A binder for this site on the cohesin domain-containing protein from Candidatus Kaiserbacteria bacterium faces a mixed chemical problem. The surface is largely beta strand, with leucine, isoleucine and tyrosine side chains beside polar and charged loops. Covering the greasy parts releases ordered water, but any polar group buried along the way needs a new partner.

The target sequence is: MNTHKLKLAALLFAFYALWTPQSSEAYFTTDQQAYKLTDTTALFTITYRFGLEKRDVYMPIGALRDSADADALILTYQLLSDNKPIDNSITNGLVLTKDTNVTIINNTYHVPAGSSATFTLYVLTTLTDTAATNDDLSVLVTQLPFVMKTDELTIDAHLNPSELQYYHTPAITF

The starting design, a helical minibinder of 68 residues, is: DKVAEMLKELIKDMKKLKGYDDPELVNYIKAVNFLKVAIAAAKGVNEELTEELTELYNFYKKRLDEKQ

Here is the predicted structure of the unmutated complex.
Amino acid sequence: MNTHKLKLAALLFAFYALWTPQSSEAYFTTDQQAYKLTDTTALFTITYRFGLEKRDVYMPIGALRDSADADALILTYQLLSDNKPIDNSITNGLVLTKDTNVTIINNTYHVPAGSSATFTLYVLTTLTDTAATNDDLSVLVTQLPFVMKTDELTIDAHLNPSELQYYHTPAITF
Amino acid sequence: DKVAEMLKELIKDMKKLKGYDDPELVNYIKAVNFLKVAIAAAKGVNEELTEELTELYNFYKKRLDEKQ
Repeated sequence: MNTHKLKLAALLFAFYALWTPQSSEAYFTTDQQAYKLTDTTALFTITYRFGLEKRDVYMPIGALRDSADADALILTYQLLSDNKPIDNSITNGLVLTKDTNVTIINNTYHVPAGSSATFTLYVLTTLTDTAATNDDLSVLVTQLPFVMKTDELTIDAHLNPSELQYYHTPAITF
Repeated sequence: DKVAEMLKELIKDMKKLKGYDDPELVNYIKAVNFLKVAIAAAKGVNEELTEELTELYNFYKKRLDEKQ
């Protein structure tokens, strides 16, 4: 075996070592962005990963500002100006994913046990015509519910508030 | 241009949602409402992306009308 084959084998081994599968358990945010679309519209995004090793997880598709239907698995968020809640705008929230291991069951995203998936919350905000200060607009997730399921148990849960502090977009000014 | 890249990602995500076999009616309502506002915002930004968003809107609107 010549030195070229030994060098190639060492290079392939280095690539293998860098390609290490991640843990299947996740419940953290990875990206938070804010975009000014027009003089009156903004889009906020929060990207997060979620999944458990031993439990199926059911995650929200729907997102609502400040309140949730008690019968629905719905993410809640606040629209903030200068870190205070405001209601002088119309918002539309939606959670989307590109991951192929996710299916939709009963208006929820299903993440099978032993896997995880990446979700993006999109909050589209349209400001009203009335002049209120809109300095430092941001979105903060205030509740992220999920359901865990085994053969014997169904458990309704919420992401710990200490983790939710990171589910906060940068600010944008109009 | 950063906005255009984000709109491209939104379009990819909405195309994935479109590919689910049997989404419930509430998801169709949410998609229609979201896309209506997104199209209005995109018209002054990028014509091609506005057309793609409009195609998605028409798809979800048709499905919503069929389920009602």

All structures and outcomes here reflect computed predictions, with nothing measured in a lab. Each candidate carries mutations in the binder and is compared with the current lead, initially the starting design.

As a result of Met6Tyr/Asn27Trp, predicted affinity is lost. In the first helix, Met6 lies against the target's Tyr35 and Leu43, whereas tyrosine gives up Leu43 and reaches Gln33. In the second helix, tryptophan trades a hydrogen bond to target Asn107 for contact with Ile61 and Leu94. Either ring may be too bulky, but their effects cannot be separated.

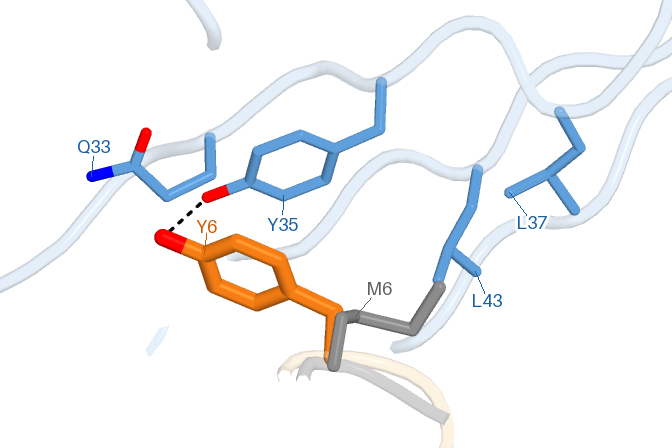
Met6Tyr beside Gln33, Tyr35 and Leu43, with the old side chain in gray, the new one in orange and target residues in blue. Each close-up shows one of several predicted models, with close polar atoms joined by dashes; a bond that most other predictions lack is treated as absent in the text.

Following Asp13Asn, the binder is predicted to bind about as strongly as before. Asp13, in the first helix, forms a salt bridge with target Lys98 and a hydrogen bond with Tyr122. Asparagine keeps the Tyr122 bond and replaces the salt bridge with a hydrogen bond to the Lys98 backbone, suggesting that the charge itself is dispensable.

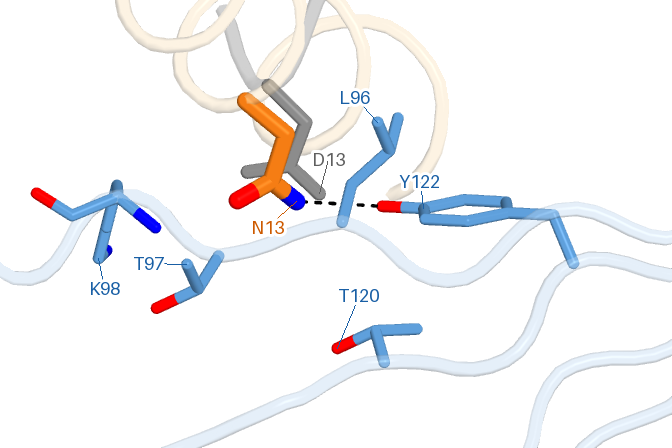
Asp13Asn with target residues Leu96, Lys98 and Tyr122.

What Val26Ser does, basically, is leave modelled binding as it was. This second-helix valine only grazes target Asn107, while serine hydrogen-bonds to it. Such a bond may barely repay the cost of displacing water.

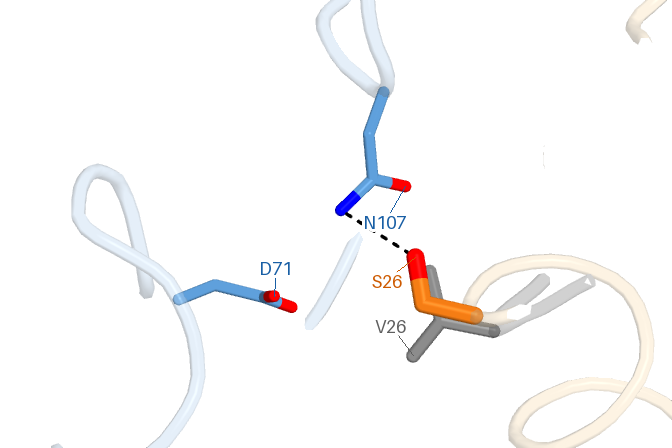
Val26Ser with target residues Asp71 and Asn107.

I'd call Tyr20Thr a loser for predicted binding. From the loop after the first helix, Tyr20 rests on the target's Thr103 and Ile104. Threonine reaches only Ile104, so the smaller side chain probably leaves this strand poorly covered.

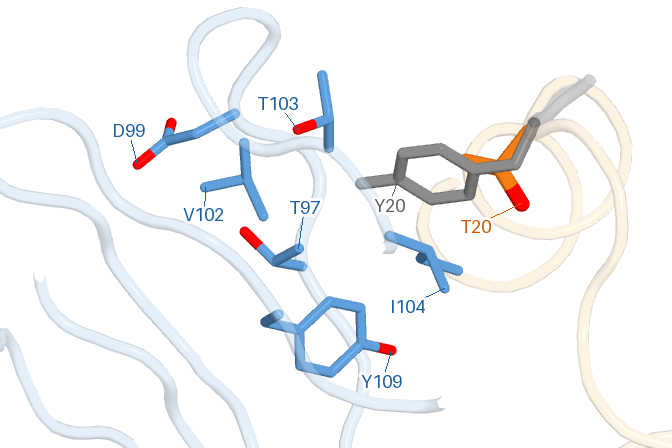
Tyr20Thr with target residues Val102, Thr103, Ile104 and Tyr109.

As a result of Tyr60Phe, predicted affinity is gained, and this candidate becomes the current lead. Neither residue at this third-helix position makes steady contact with the target, and some contacts elsewhere disappear, including the bond from Asn27 to target Asn107. The contacts do not explain the gain, though removing the hydroxyl might suit the binder's own packing.

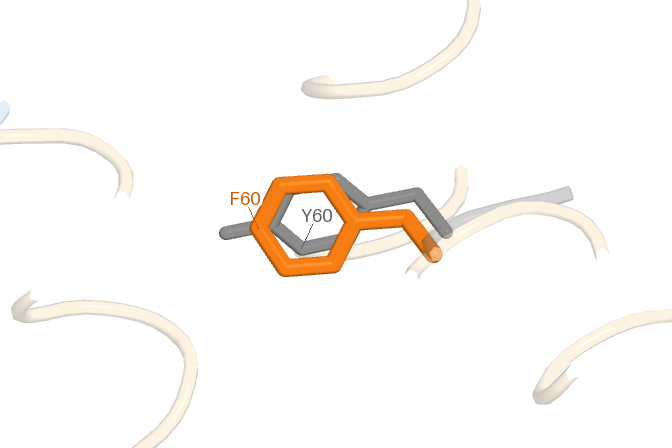
Tyr60Phe, with no target residue near enough to be drawn.

Following Asn27Glu, computed binding is about as strong as before. In the current lead, Asn27 leans on target Ile61, and glutamate does the same. The new charge finds no partner on the target, and the lead stays.

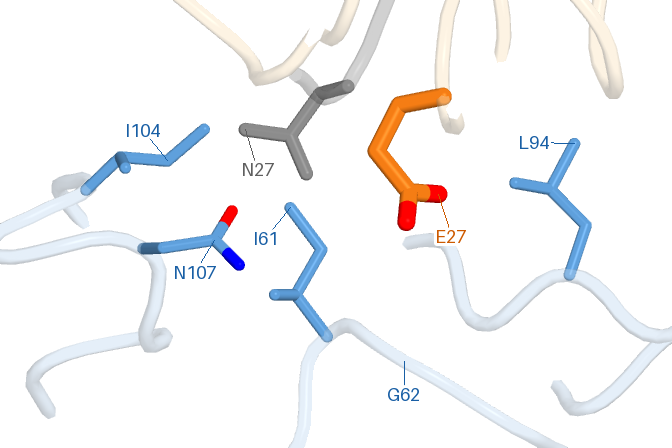
Asn27Glu with target residues Ile61, Leu94 and Asn107.

What Asp13Leu/Lys16Thr does is sharply reduce predicted binding. Leucine sits against the target's Leu96, Lys98 and Tyr122 but can form neither the salt bridge nor the hydrogen bond. One helical turn along, threonine loses the contacts Lys16 made with target Lys98 and Thr100. Stranding polar target groups is a plausible cost, though both mutations may contribute.

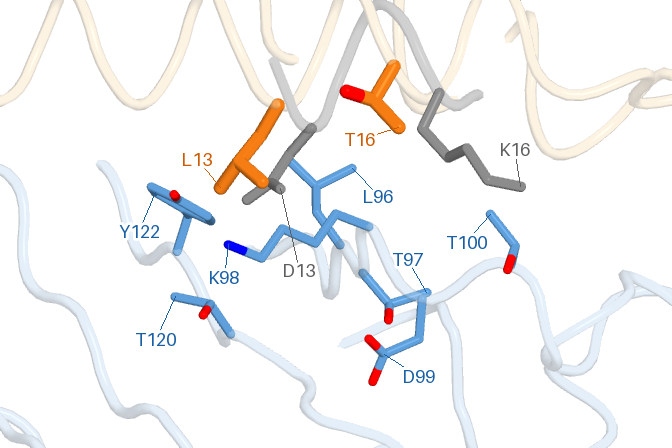
Asp13Leu/Lys16Thr with target residues Leu96, Lys98, Thr100 and Tyr122.

I'd call Leu10Val/Tyr20Phe/Ala41Ile a heavy loser for modelled binding. Valine still meets target Tyr122 from the first helix, phenylalanine extends the loop's contacts to Thr97 and Val102, and isoleucine, in the second helix, keeps Leu37 but loses Thr41. These contacts hardly explain so large a drop. Beta-branched residues are less comfortable in helices, which may matter, but no single mutation can be blamed.

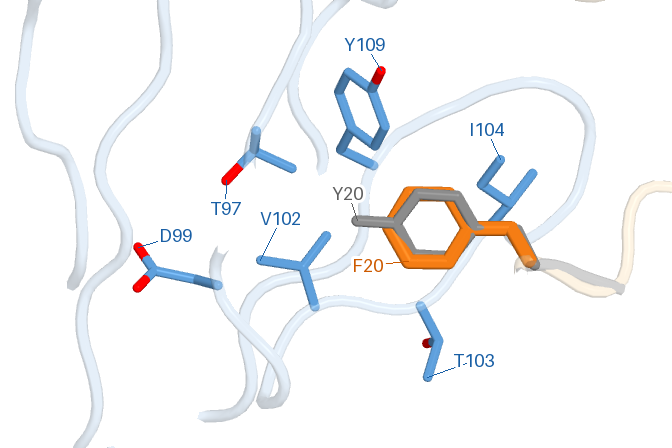
Tyr20Phe with target residues Thr97, Val102, Thr103, Ile104 and Tyr109.

As a result of Met14Phe/Lys16Val, the binder gains predicted affinity, and both mutations are carried forward. Phenylalanine covers the same target Leu94 and Leu96 as methionine, with a more rigid side chain. Valine keeps contact with target Lys98, gives up Thr100 and removes a positive charge beside that lysine. Either change could help. The binder's Tyr20 also gains a hydrogen bond to the target's Val102 backbone.

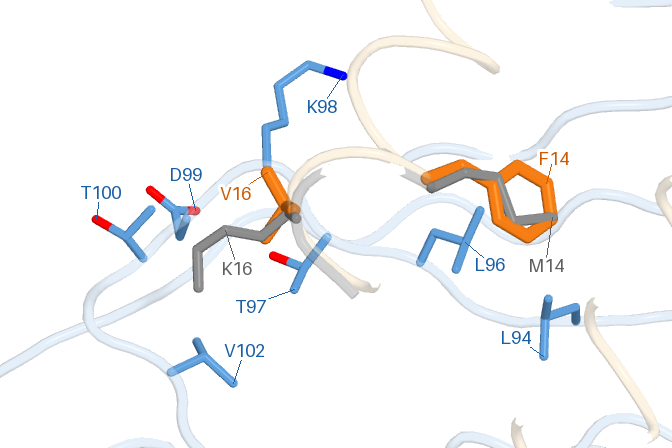
Met14Phe/Lys16Val with target residues Leu94, Leu96, Lys98 and Thr100.

Following Asp13Pro, the binder is expected to bind more weakly. Proline touches target Leu96 and Lys98, but the salt bridge and the Tyr122 hydrogen bond vanish. It also lacks the backbone amide hydrogen that a helix relies on, so the loss may be partly structural.

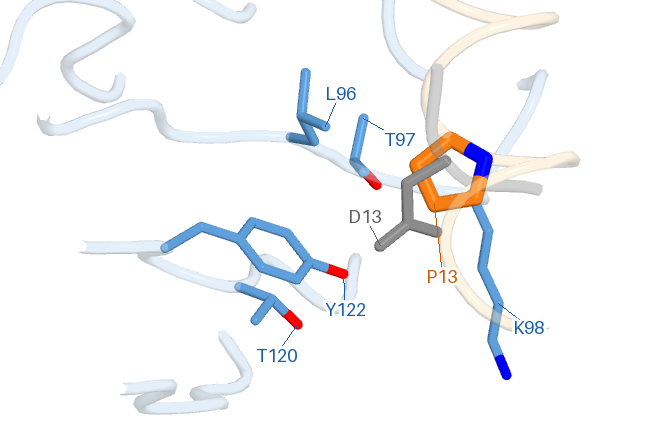
Asp13Pro with target residues Leu96, Lys98 and Tyr122.

What Phe14Ile/Lys30Glu does is greatly reduce computed binding. Isoleucine loses target Leu94 and only brushes Leu96. In the second helix, Lys30 lay against target Gly62 and Leu94, while glutamate makes just glancing contact there. Both mutations loosen the cover over Leu94, which probably matters, although their shares are unknown.

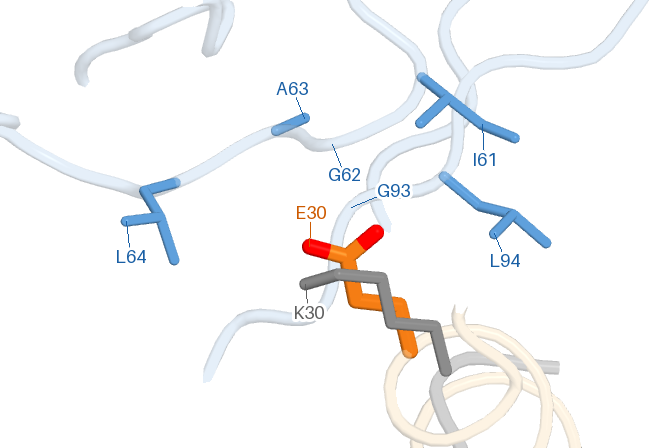
Lys30Glu with target residues Ile61, Gly62, Ala63 and Leu94.

I'd call Lys30Ser/Lys67Leu neutral for predicted binding. Serine loses target Gly62 and scarcely reaches Leu94, while position 67, in the third helix, has no lasting target contact either way. Lys30 thus seems dispensable, hinting that the previous loss came from the smaller residue at 14 or the negative charge at 30.

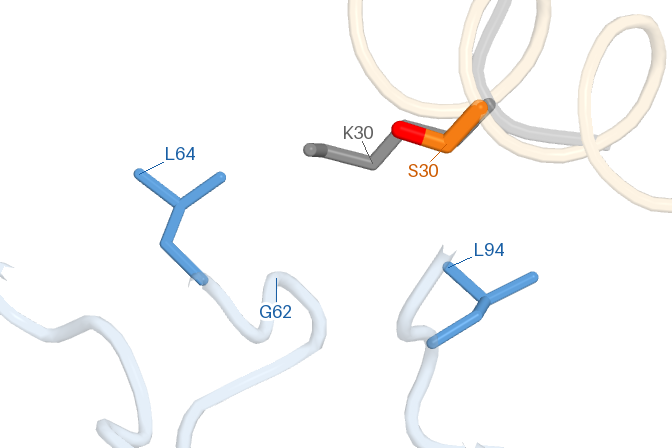
Lys30Ser with target residues Gly62, Leu64 and Leu94.

As a result of Lys2Arg/Leu10Phe/Asp13Phe, a great deal of predicted affinity is lost. Lys2 only skimmed target Tyr35, but Leu10 and Asp13 both engaged Tyr122. The candidate has no reliably predicted binding position, so its contacts cannot be read. Crowding by the new rings and loss of the polar bonds are possible causes.

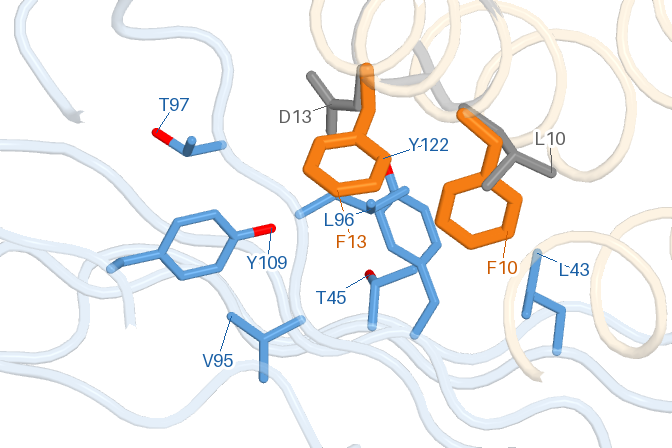
Leu10Phe/Asp13Phe laid onto the earlier design's pose, with target residues Leu43, Leu96 and Tyr122.

Following Ala4Lys/Leu17Phe/Pro23Leu, the binder is predicted to bind more strongly, and this becomes the current lead. Position 4 has no steady target contact before or after, and loop position 23 still just grazes target Ile104. In the first helix, Phe17 keeps leucine's contact with target Leu96 and extends to Ile61, while Tyr20 picks up target Tyr109. Fuller hydrophobic coverage is a reasonable explanation, but no candidate isolates Leu17Phe.

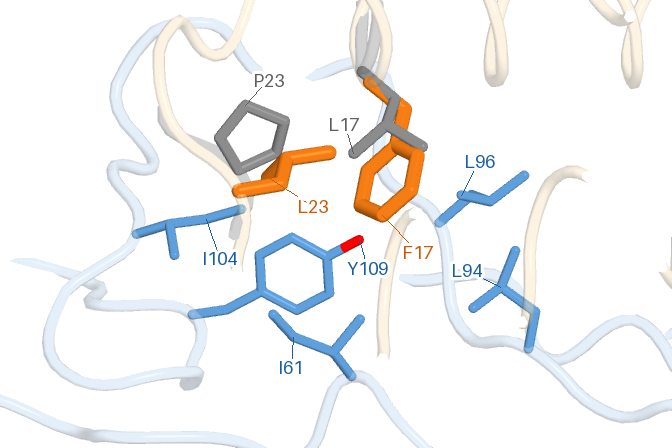
Leu17Phe/Pro23Leu with target residues Ile61, Leu96 and Ile104.

What Met6Ser does is leave expected binding essentially unchanged. Serine keeps target Tyr35 and lets go of Leu43, while the binder's Val3 shifts from Tyr35 to Leu37. Losing Leu43 is therefore unlikely to explain, by itself, the result for Met6Tyr/Asn27Trp.

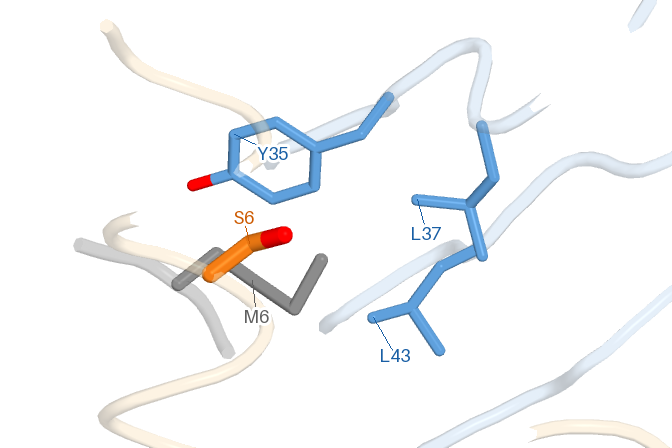
Met6Ser with target residues Tyr35, Leu37 and Leu43.

I'd call Lys2Asn/Asn27Leu neutral for modelled binding. Asn2 settles against target Tyr35. Asn27, which again hydrogen-bonds to target Asn107 in this lead, gives way to a leucine touching Ile61 and Asn107. Polar and nonpolar contacts appear roughly interchangeable here.

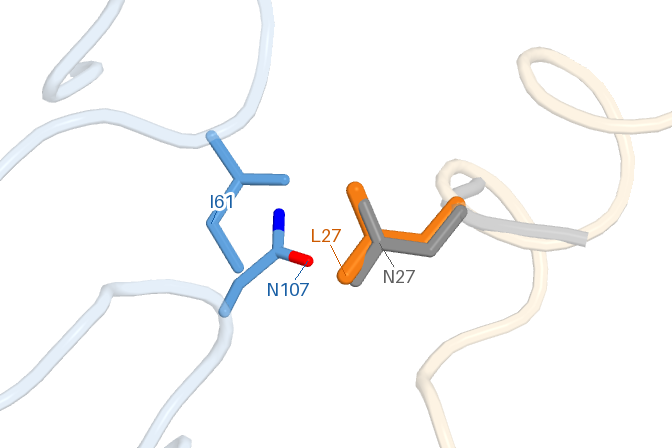
Asn27Leu with target residues Ile61 and Asn107.

As a result of Lys30Gln/Val37Asn, predicted affinity is neither gained nor lost. Glutamine retains target Leu94 but not Gly62. Further along the second helix, asparagine exchanges valine's contact with target Leu124 for a hydrogen bond to Asn92, apparently an even trade.

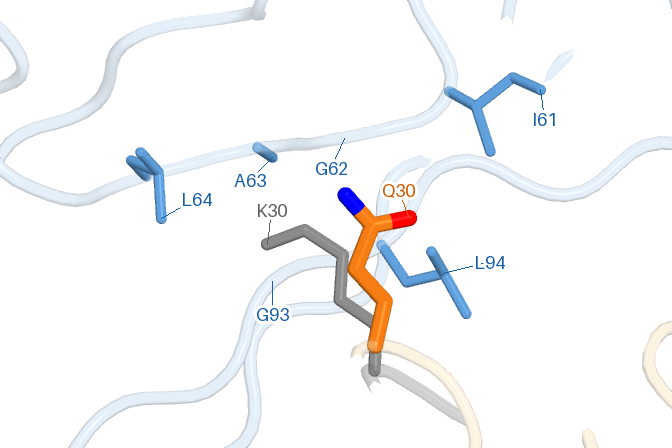
Lys30Gln with target residues Gly62 and Leu94.

The best design overall carries Ala4Lys/Met14Phe/Lys16Val/Leu17Phe/Pro23Leu/Tyr60Phe. It is predicted to bind far better than the starting design, with a confidently modelled interface.

Its sequence is: DKVKEMLKELIKDFKVFKGYDDLELVNYIKAVNFLKVAIAAAKGVNEELTEELTELYNFFKKRLDEKQ

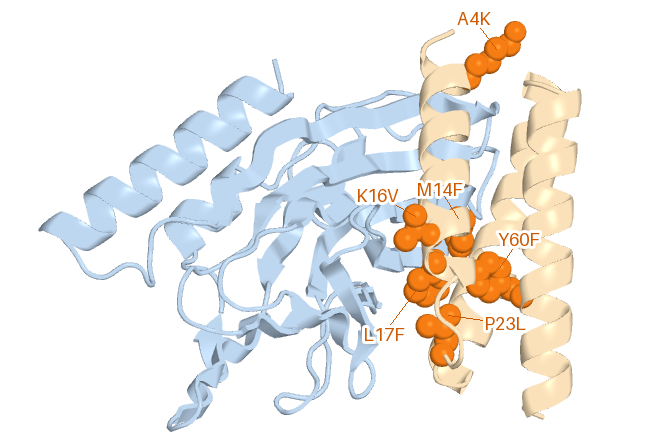
The final complex, with the target in pale blue, the binder in pale orange and side chains that differ from the start as orange spheres.

For this target, the predictions favor broad hydrophobic cover over its Ile61, Leu94 and Leu96. Phenylalanines at binder positions 14 and 17 provide it, although each arrived with other mutations. Position 13 wants a small hydrogen-bonding residue, aspartate or asparagine, facing target Lys98 and Tyr122. Position 20 is best served, among the residues tried, by tyrosine, which lies along the target strand from Val102 to Ile104. Binder Leu10 and Phe34 also pack against target Tyr122, though Leu10 is never changed alone and Phe34 is untested.

Binder positions 2, 6, 26, 27, 30 and 37 accept some substitutions with little predicted effect, and a new hydrogen bond there need not help. The predictions argue against proline or hydrophobic residues at 13 and a short side chain at 20. More tentatively, they disfavor isoleucine at 14 paired with glutamate at 30, and large rings placed together at 6 and 27.